The target is a DUF2642 domain-containing protein from Paenibacillus.

Target sequence: MQPNMQASMQPNMPPHMQPHMHHKPLVVHPVDHCVVETLKSLIGKCVLLETTRGKVEGIVCDCKPDHVILQCRGKNFYVRIFEIVWIMPE

Starting nanobody, numbered sequentially along the chain: EVQVVESGGGLVQPGGSLRLSCAASGFTLSGVYQFIAWYRQAPGNQHERVAIISDGGTTYYPDSVKGRFTISRDNAKNTGYLQMNSLKSEDTAVYYCARILIDIDTGLFFTYWGQGTQVTVSS

Modelled complex:
Amino acid sequence: MQPNMQASMQPNMPPHMQPHMHHKPLVVHPVDHCVVETLKSLIGKCVLLETTRGKVEGIVCDCKPDHVILQCRGKNFYVRIFEIVWIMPE
Amino acid sequence: EVQVVESGGGLVQPGGSLRLSCAASGFTLSGVYQFIAWYRQAPGNQHERVAIISDGGTTYYPDSVKGRFTISRDNAKNTGYLQMNSLKSEDTAVYYCARILIDIDTGLFFTYWGQGTQVTVSS
């Protein structure tokens, strides 16, 4: 059985046992920060959103990195930012 | 009777700081979403919203004050605050607190304004 984990307190591992983990590609999950900042600027205001599946109208109650919260006639709509096509402030 | 009262304004030199308070009474926070906003207006200019905090605690500031102003609130005291640091002459204005309440069940909203507090930044 080999995984050769050095149990010793030596600070250096042999090169062949290091660090594929250190050279893994970074995984980047894009956040649409300009849309998020636009929606934050609209907190407290009424907007019409076009989503990939239809329009939603309401007051922007909050905006998180991945979704915006609209209040419409006593209902909250949690709209994923990735699904927003355009924003129309009213 | 609803009251919204700003305090903490005054005269300050450039680079100085002020903390504005917005005390309110005559309404409860149960059953509503509350937003607190600060607006300012200098003579001859349109009013500008300089800070807002959502019911969930998300804040927004325009570029003109970002990094220098901080909005906060204490719901137990029904009071909002605006910490203004690194003040500049262009910050001179009357500052107004707005309380925006949205009824959770109906979606109807109401806005209550204070009468304003003067902030003057002058050498």

All structures and effects on binding described here are inferred by computation, and none has been measured.

The first variant combines Y60L and I102L in the binder and ranks far lower than the starting design. Originally, Y60 in CDR2 rests against target K40 and S41, and I102 in CDR3 against target I59. Leucine keeps both sites hydrophobic but changes their shape. The variant has no reliable pose, and neither swap can be singled out.

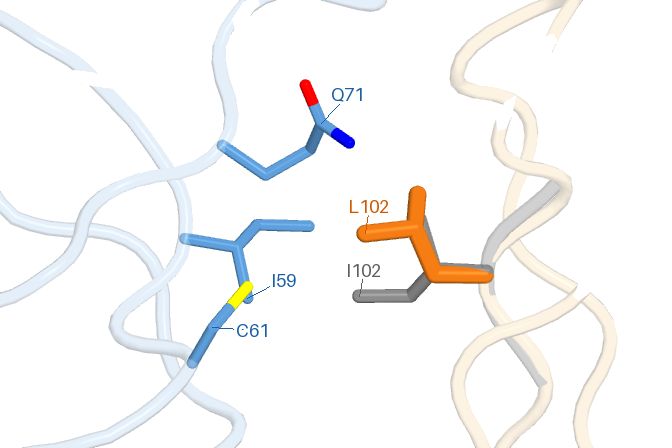
I102L is overlaid on the earlier pose near target I59, C61 and Q71, with the old side chain gray, the new one orange and target residues blue. Each close-up shows one of several predicted models, with close polar atoms joined by dashes; the discussion ignores those that don't recur across predictions.

Y33E with T106I is predicted to be very damaging. Binder Y33 in CDR1 hydrogen-bonds to target N76, whereas T106 in CDR3 only grazes target R73 and G74. Losing the tyrosine is a plausible cause, though the new contacts are uncertain.

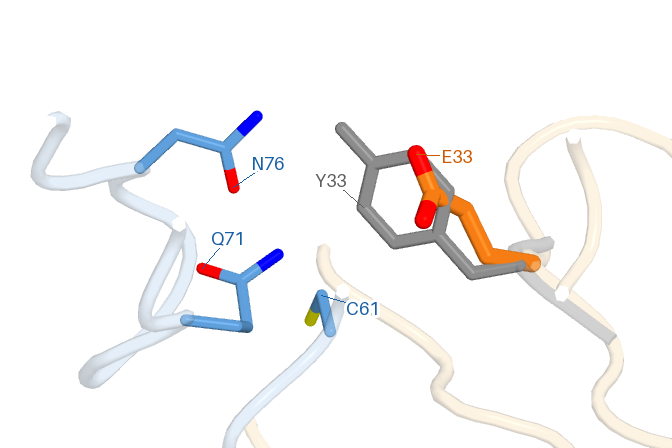
Y33E is superimposed on the earlier pose beside target C61, Q71 and N76.

Together, S54F and G107H are expected to hurt badly. Binder S54 in CDR2 hydrogen-bonds to target D62, and G107 in CDR3 brushes target Q71 and G74. Phenylalanine cannot keep that bond, and either ring could crowd the interface, but the variant cannot be placed with confidence.

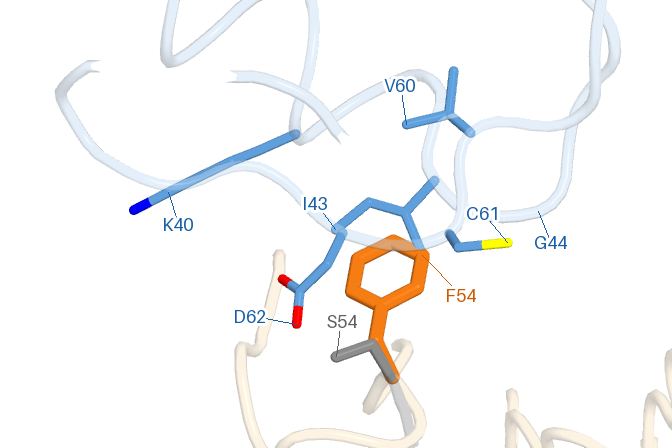
S54F is laid onto the earlier pose among target residues including I43, C61 and D62.

The variant carrying I52P and Y60L ranks far lower. Both swaps fall in CDR2, where I52 lies against target I43 and Y60 against target K40 and S41. No dependable pose emerges; proline may distort the backbone, adding to any cost of losing the aromatic ring.

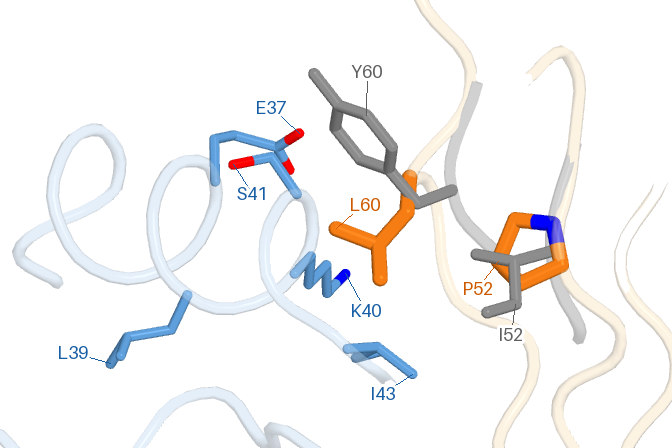
Y60L and I52P are overlaid on the earlier pose near target K40, S41 and I43.

A heavy penalty is predicted for F35W with T59P. Binder F35 in CDR1 covers target I43, G44 and C61, while T59 hardly reaches target K40. Tryptophan may be too large, or proline may disturb CDR2, and the uncertain structure cannot distinguish these explanations.

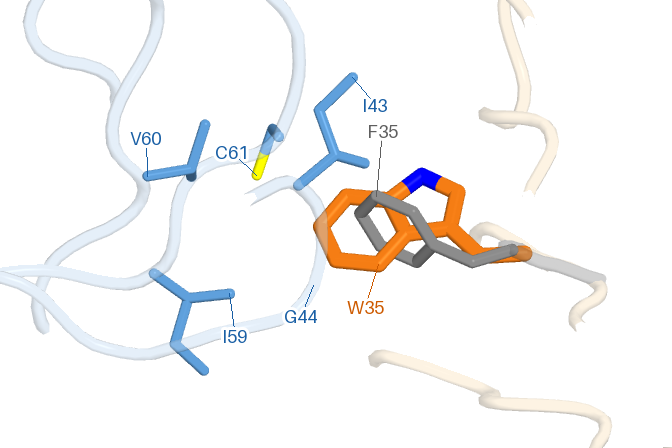
F35W is set in the earlier pose beside target I43, G44, I59 and C61.

F35H alone ranks far below the running best, which is still the starting design. Although its pose is unreliable, histidine is more polar than phenylalanine and probably suits the largely nonpolar patch of target I43, G44 and C61 poorly.

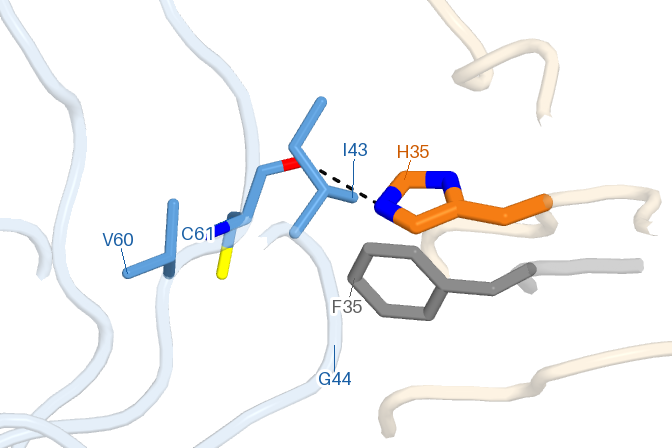
F35H is shown with target I43, G44, V60 and C61.

S54D is expected to hurt severely. The serine that hydrogen-bonds to target D62 gives way to a carboxylate. Repulsion between the two acids is a likely reason, though the new arrangement is unresolved.

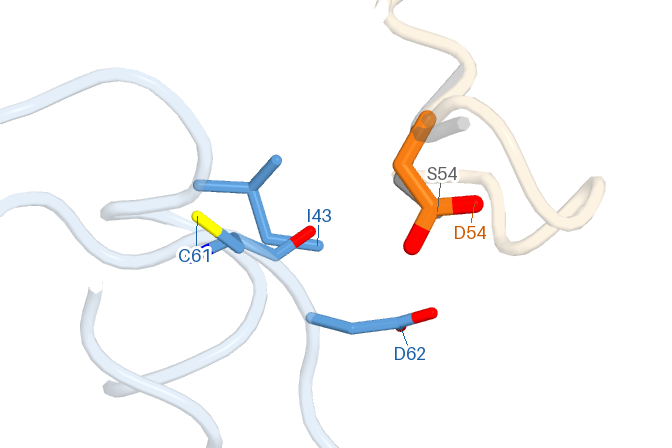
S54D is overlaid on the earlier pose next to target I43, C61 and D62.

Pairing Y60H with T106I is predicted to be damaging. Histidine offers target K40 and S41 a smaller ring than tyrosine, and isoleucine removes a hydroxyl at the fringe near target R73 and G74. Reduced packing at position 60 could be responsible, but there is no trustworthy pose to confirm it.

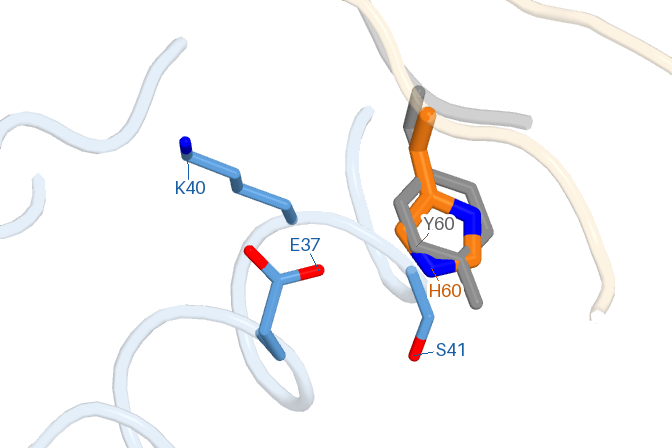
Y60H appears with target E37, K40 and S41.

Y60S plus D105N ranks lower. Serine removes the ring that meets target K40 and S41, while asparagine neutralizes a binder residue that only skims target G74. Placement is again uncertain. These repeated losses suggest that Y60 matters, although it is never swapped alone.

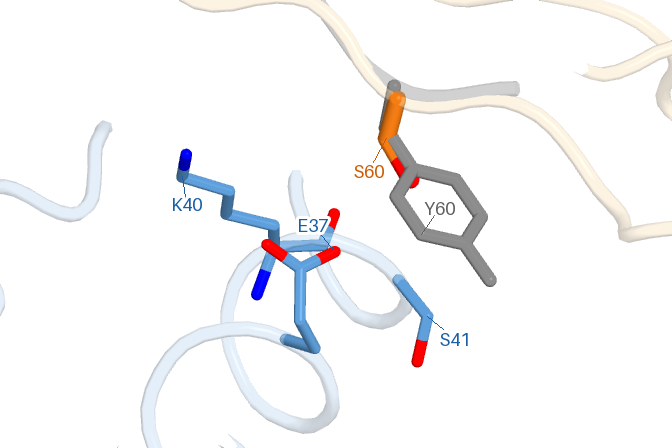
Y60S is drawn beside target E37, K40 and S41.

Combining F35W and S54F is expected to hurt greatly. The swaps add bulk over adjoining sites, the target I43 patch and D62, and remove the hydroxyl that bonds to D62. With no convincing pose, crowding is only a possibility.

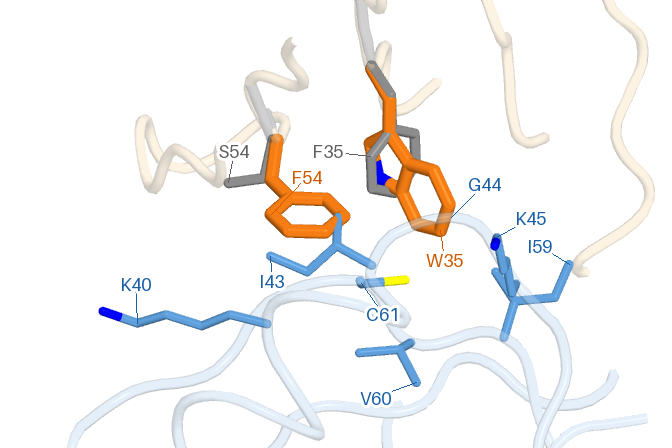
F35W and S54F are laid onto the earlier pose near target I43, G44 and C61.

With F35W and T106L, the design ranks far lower. Binder F35 is well engaged with the target I43 patch, whereas T106 makes only marginal contact, and the replacements cannot be positioned reliably. Every variant containing W35 fares badly, which casts suspicion on its size without isolating it.

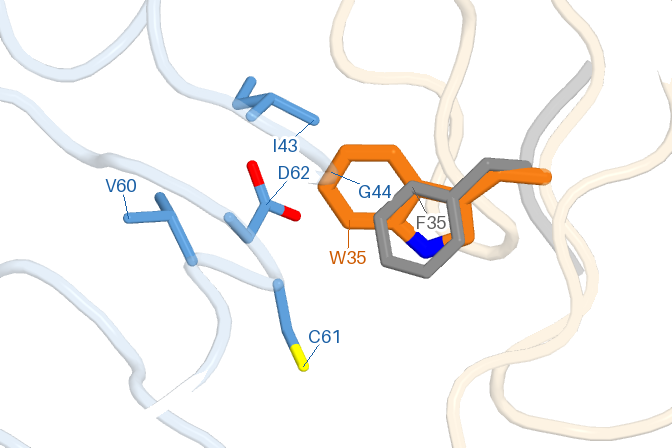
F35W is superimposed on the earlier pose by target I43, G44, C61 and D62.

F109K is predicted to be strongly advantageous and becomes the running best. In CDR3, phenylalanine simply leans on target I59. Lysine keeps that contact and adds a hydrogen bond to the backbone of target G44, while binder T106 gains a backbone-to-backbone bond with target G74. Lysine probably suits the site because its hydrocarbon stem can pack while its amine reaches a carbonyl.

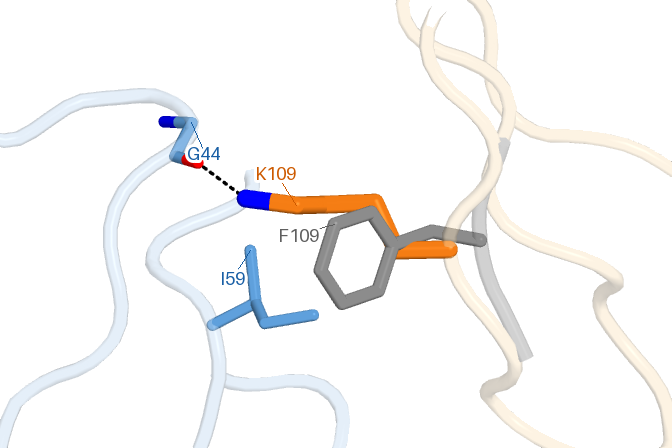
F109K is shown with target G44 and I59.

G107E, made on the K109 design, ranks far lower. Where glycine touches the target only lightly, glutamate presses against target Q71, C72 and R73 and hydrogen-bonds to the backbone of the latter two. However, the bond from binder T106 to target G74 disappears, as does the packing of binder K109 against target I59. Accommodating a long, charged side chain may cost more than its new contacts return.

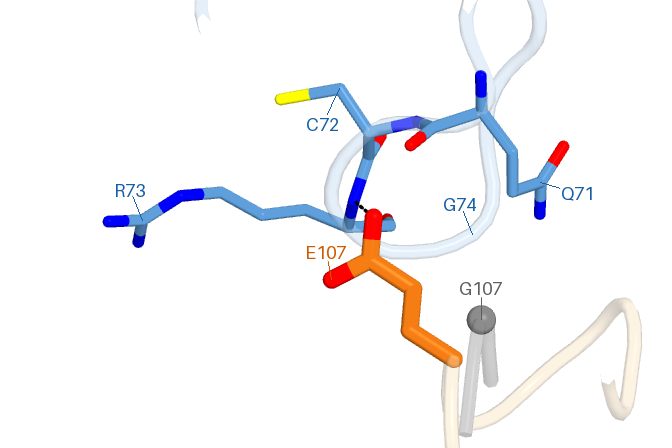
G107E appears beside target Q71, C72, R73 and G74.

G107S together with L108E is expected to help, and both swaps join K109 in the running best. Binder S107 nestles against target Q71 and C72, hydrogen-bonding to Q71 and to the backbone of C72, R73 and G74, although the backbone bond of binder T106 is lost. Position 108 has no persistent target contact before or after. A small hydroxyl seems to fit this target turn better than glutamate does, but a contribution from E108 cannot be excluded.

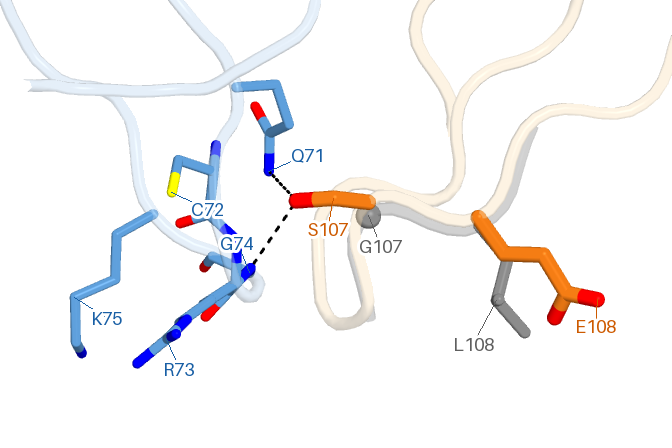
G107S and L108E are drawn with target Q71 through K75.

The variant with G31N and F35L ranks higher, so both swaps are carried forward. Binder position 31 makes no lasting contact in either form. F35 in the preceding design meets target I43 and C61, whereas L35 meets only I43. Elsewhere, binder Y33, S54 and I102 gain packing against target Q71, D62 and C61, respectively, while a salt bridge between binder K66 and target E37 is lost. A smaller side chain that stays nonpolar may let its neighbors settle closer, though the effects of the two swaps are not separated.

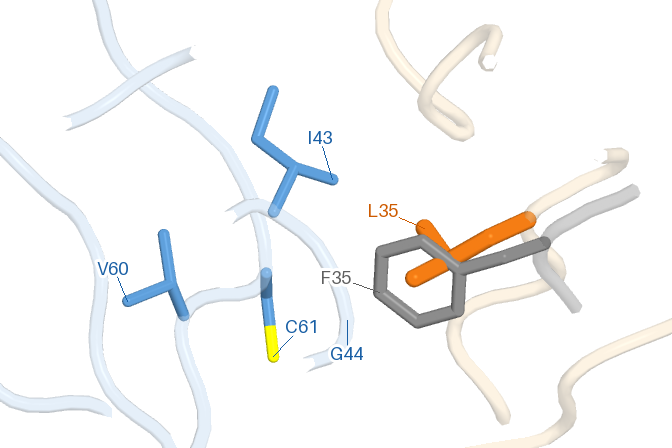
F35L is shown among target I43, G44, V60 and C61.

I102T is predicted to be highly damaging. Isoleucine spans target I59, C61 and Q71, but threonine retains only Q71. Binder Y33 also loses its packing against target Q71, and binder S107 its bond to the target C72 backbone. The shorter, more polar side chain probably underfills a hydrophobic site that supports the surrounding contacts.

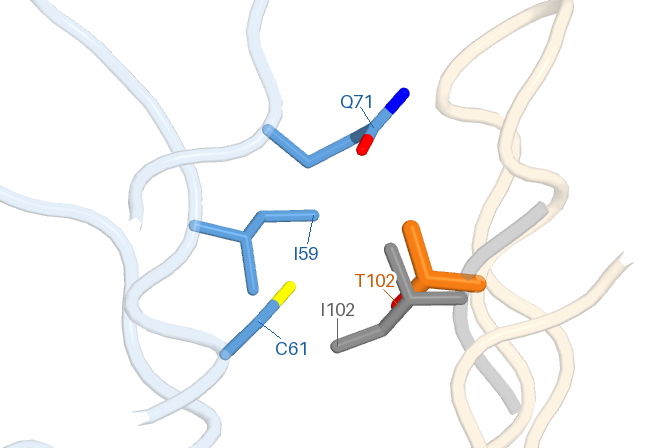
I102T appears with target I59, C61 and Q71.

D55S is predicted to be tolerated, ranking about level with the running best, which keeps D55. Neither side chain at this CDR2 position engages the target consistently, which may explain why removing the charge matters little.

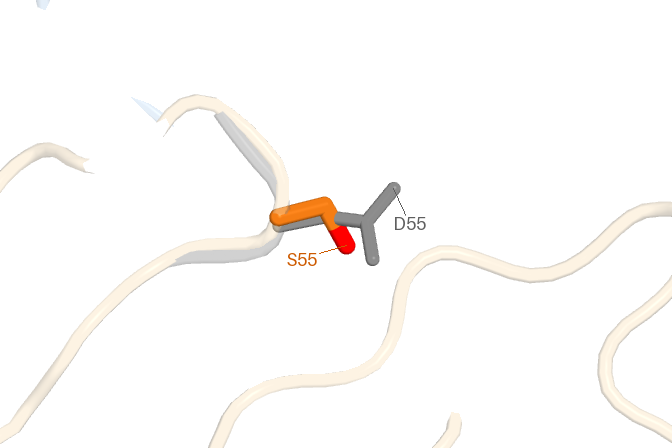
D55S is shown with no target residue near enough to draw.

The best design overall carries G31N, F35L, G107S, L108E and F109K. It ranks far higher than the start, and its interface is predicted with confidence.

Final sequence: EVQVVESGGGLVQPGGSLRLSCAASGFTLSNVYQLIAWYRQAPGNQHERVAIISDGGTTYYPDSVKGRFTISRDNAKNTGYLQMNSLKSEDTAVYYCARILIDIDTSEKFTYWGQGTQVTVSS

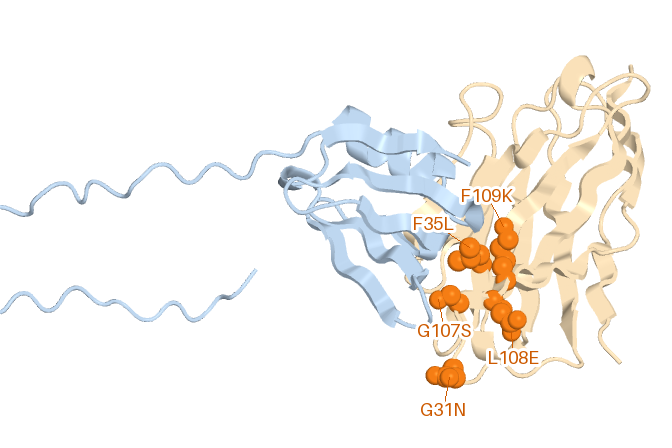
The whole final complex is shown with the target pale blue, the binder pale orange and the side chains that differ from the start as orange spheres.

The predictions favor a binder that covers target I43, I59 and C61 with medium-sized nonpolar side chains: L35 and I52 on I43, and I102 across I59 and C61. Tyrosines flank this patch, with binder Y33 hydrogen-bonding to target N76 and Y60 lying against target K40 and S41. Small hydroxyl groups suit the polar sites, with binder S54 and T58 at target D62, and S107 at Q71 and the backbone that follows it. Long basic side chains reach other backbone groups, binder K109 at target G44 and framework R49 at target S41 and I43.

Single swaps argue against an acid at binder position 54 or 107, and against polar replacements such as histidine at 35 or threonine at 102. Paired swaps suggest, less firmly, avoiding added bulk at 35 or 54, proline in CDR2 and the loss of either tyrosine. Position 55, which has no steady contact with the target, appears more forgiving.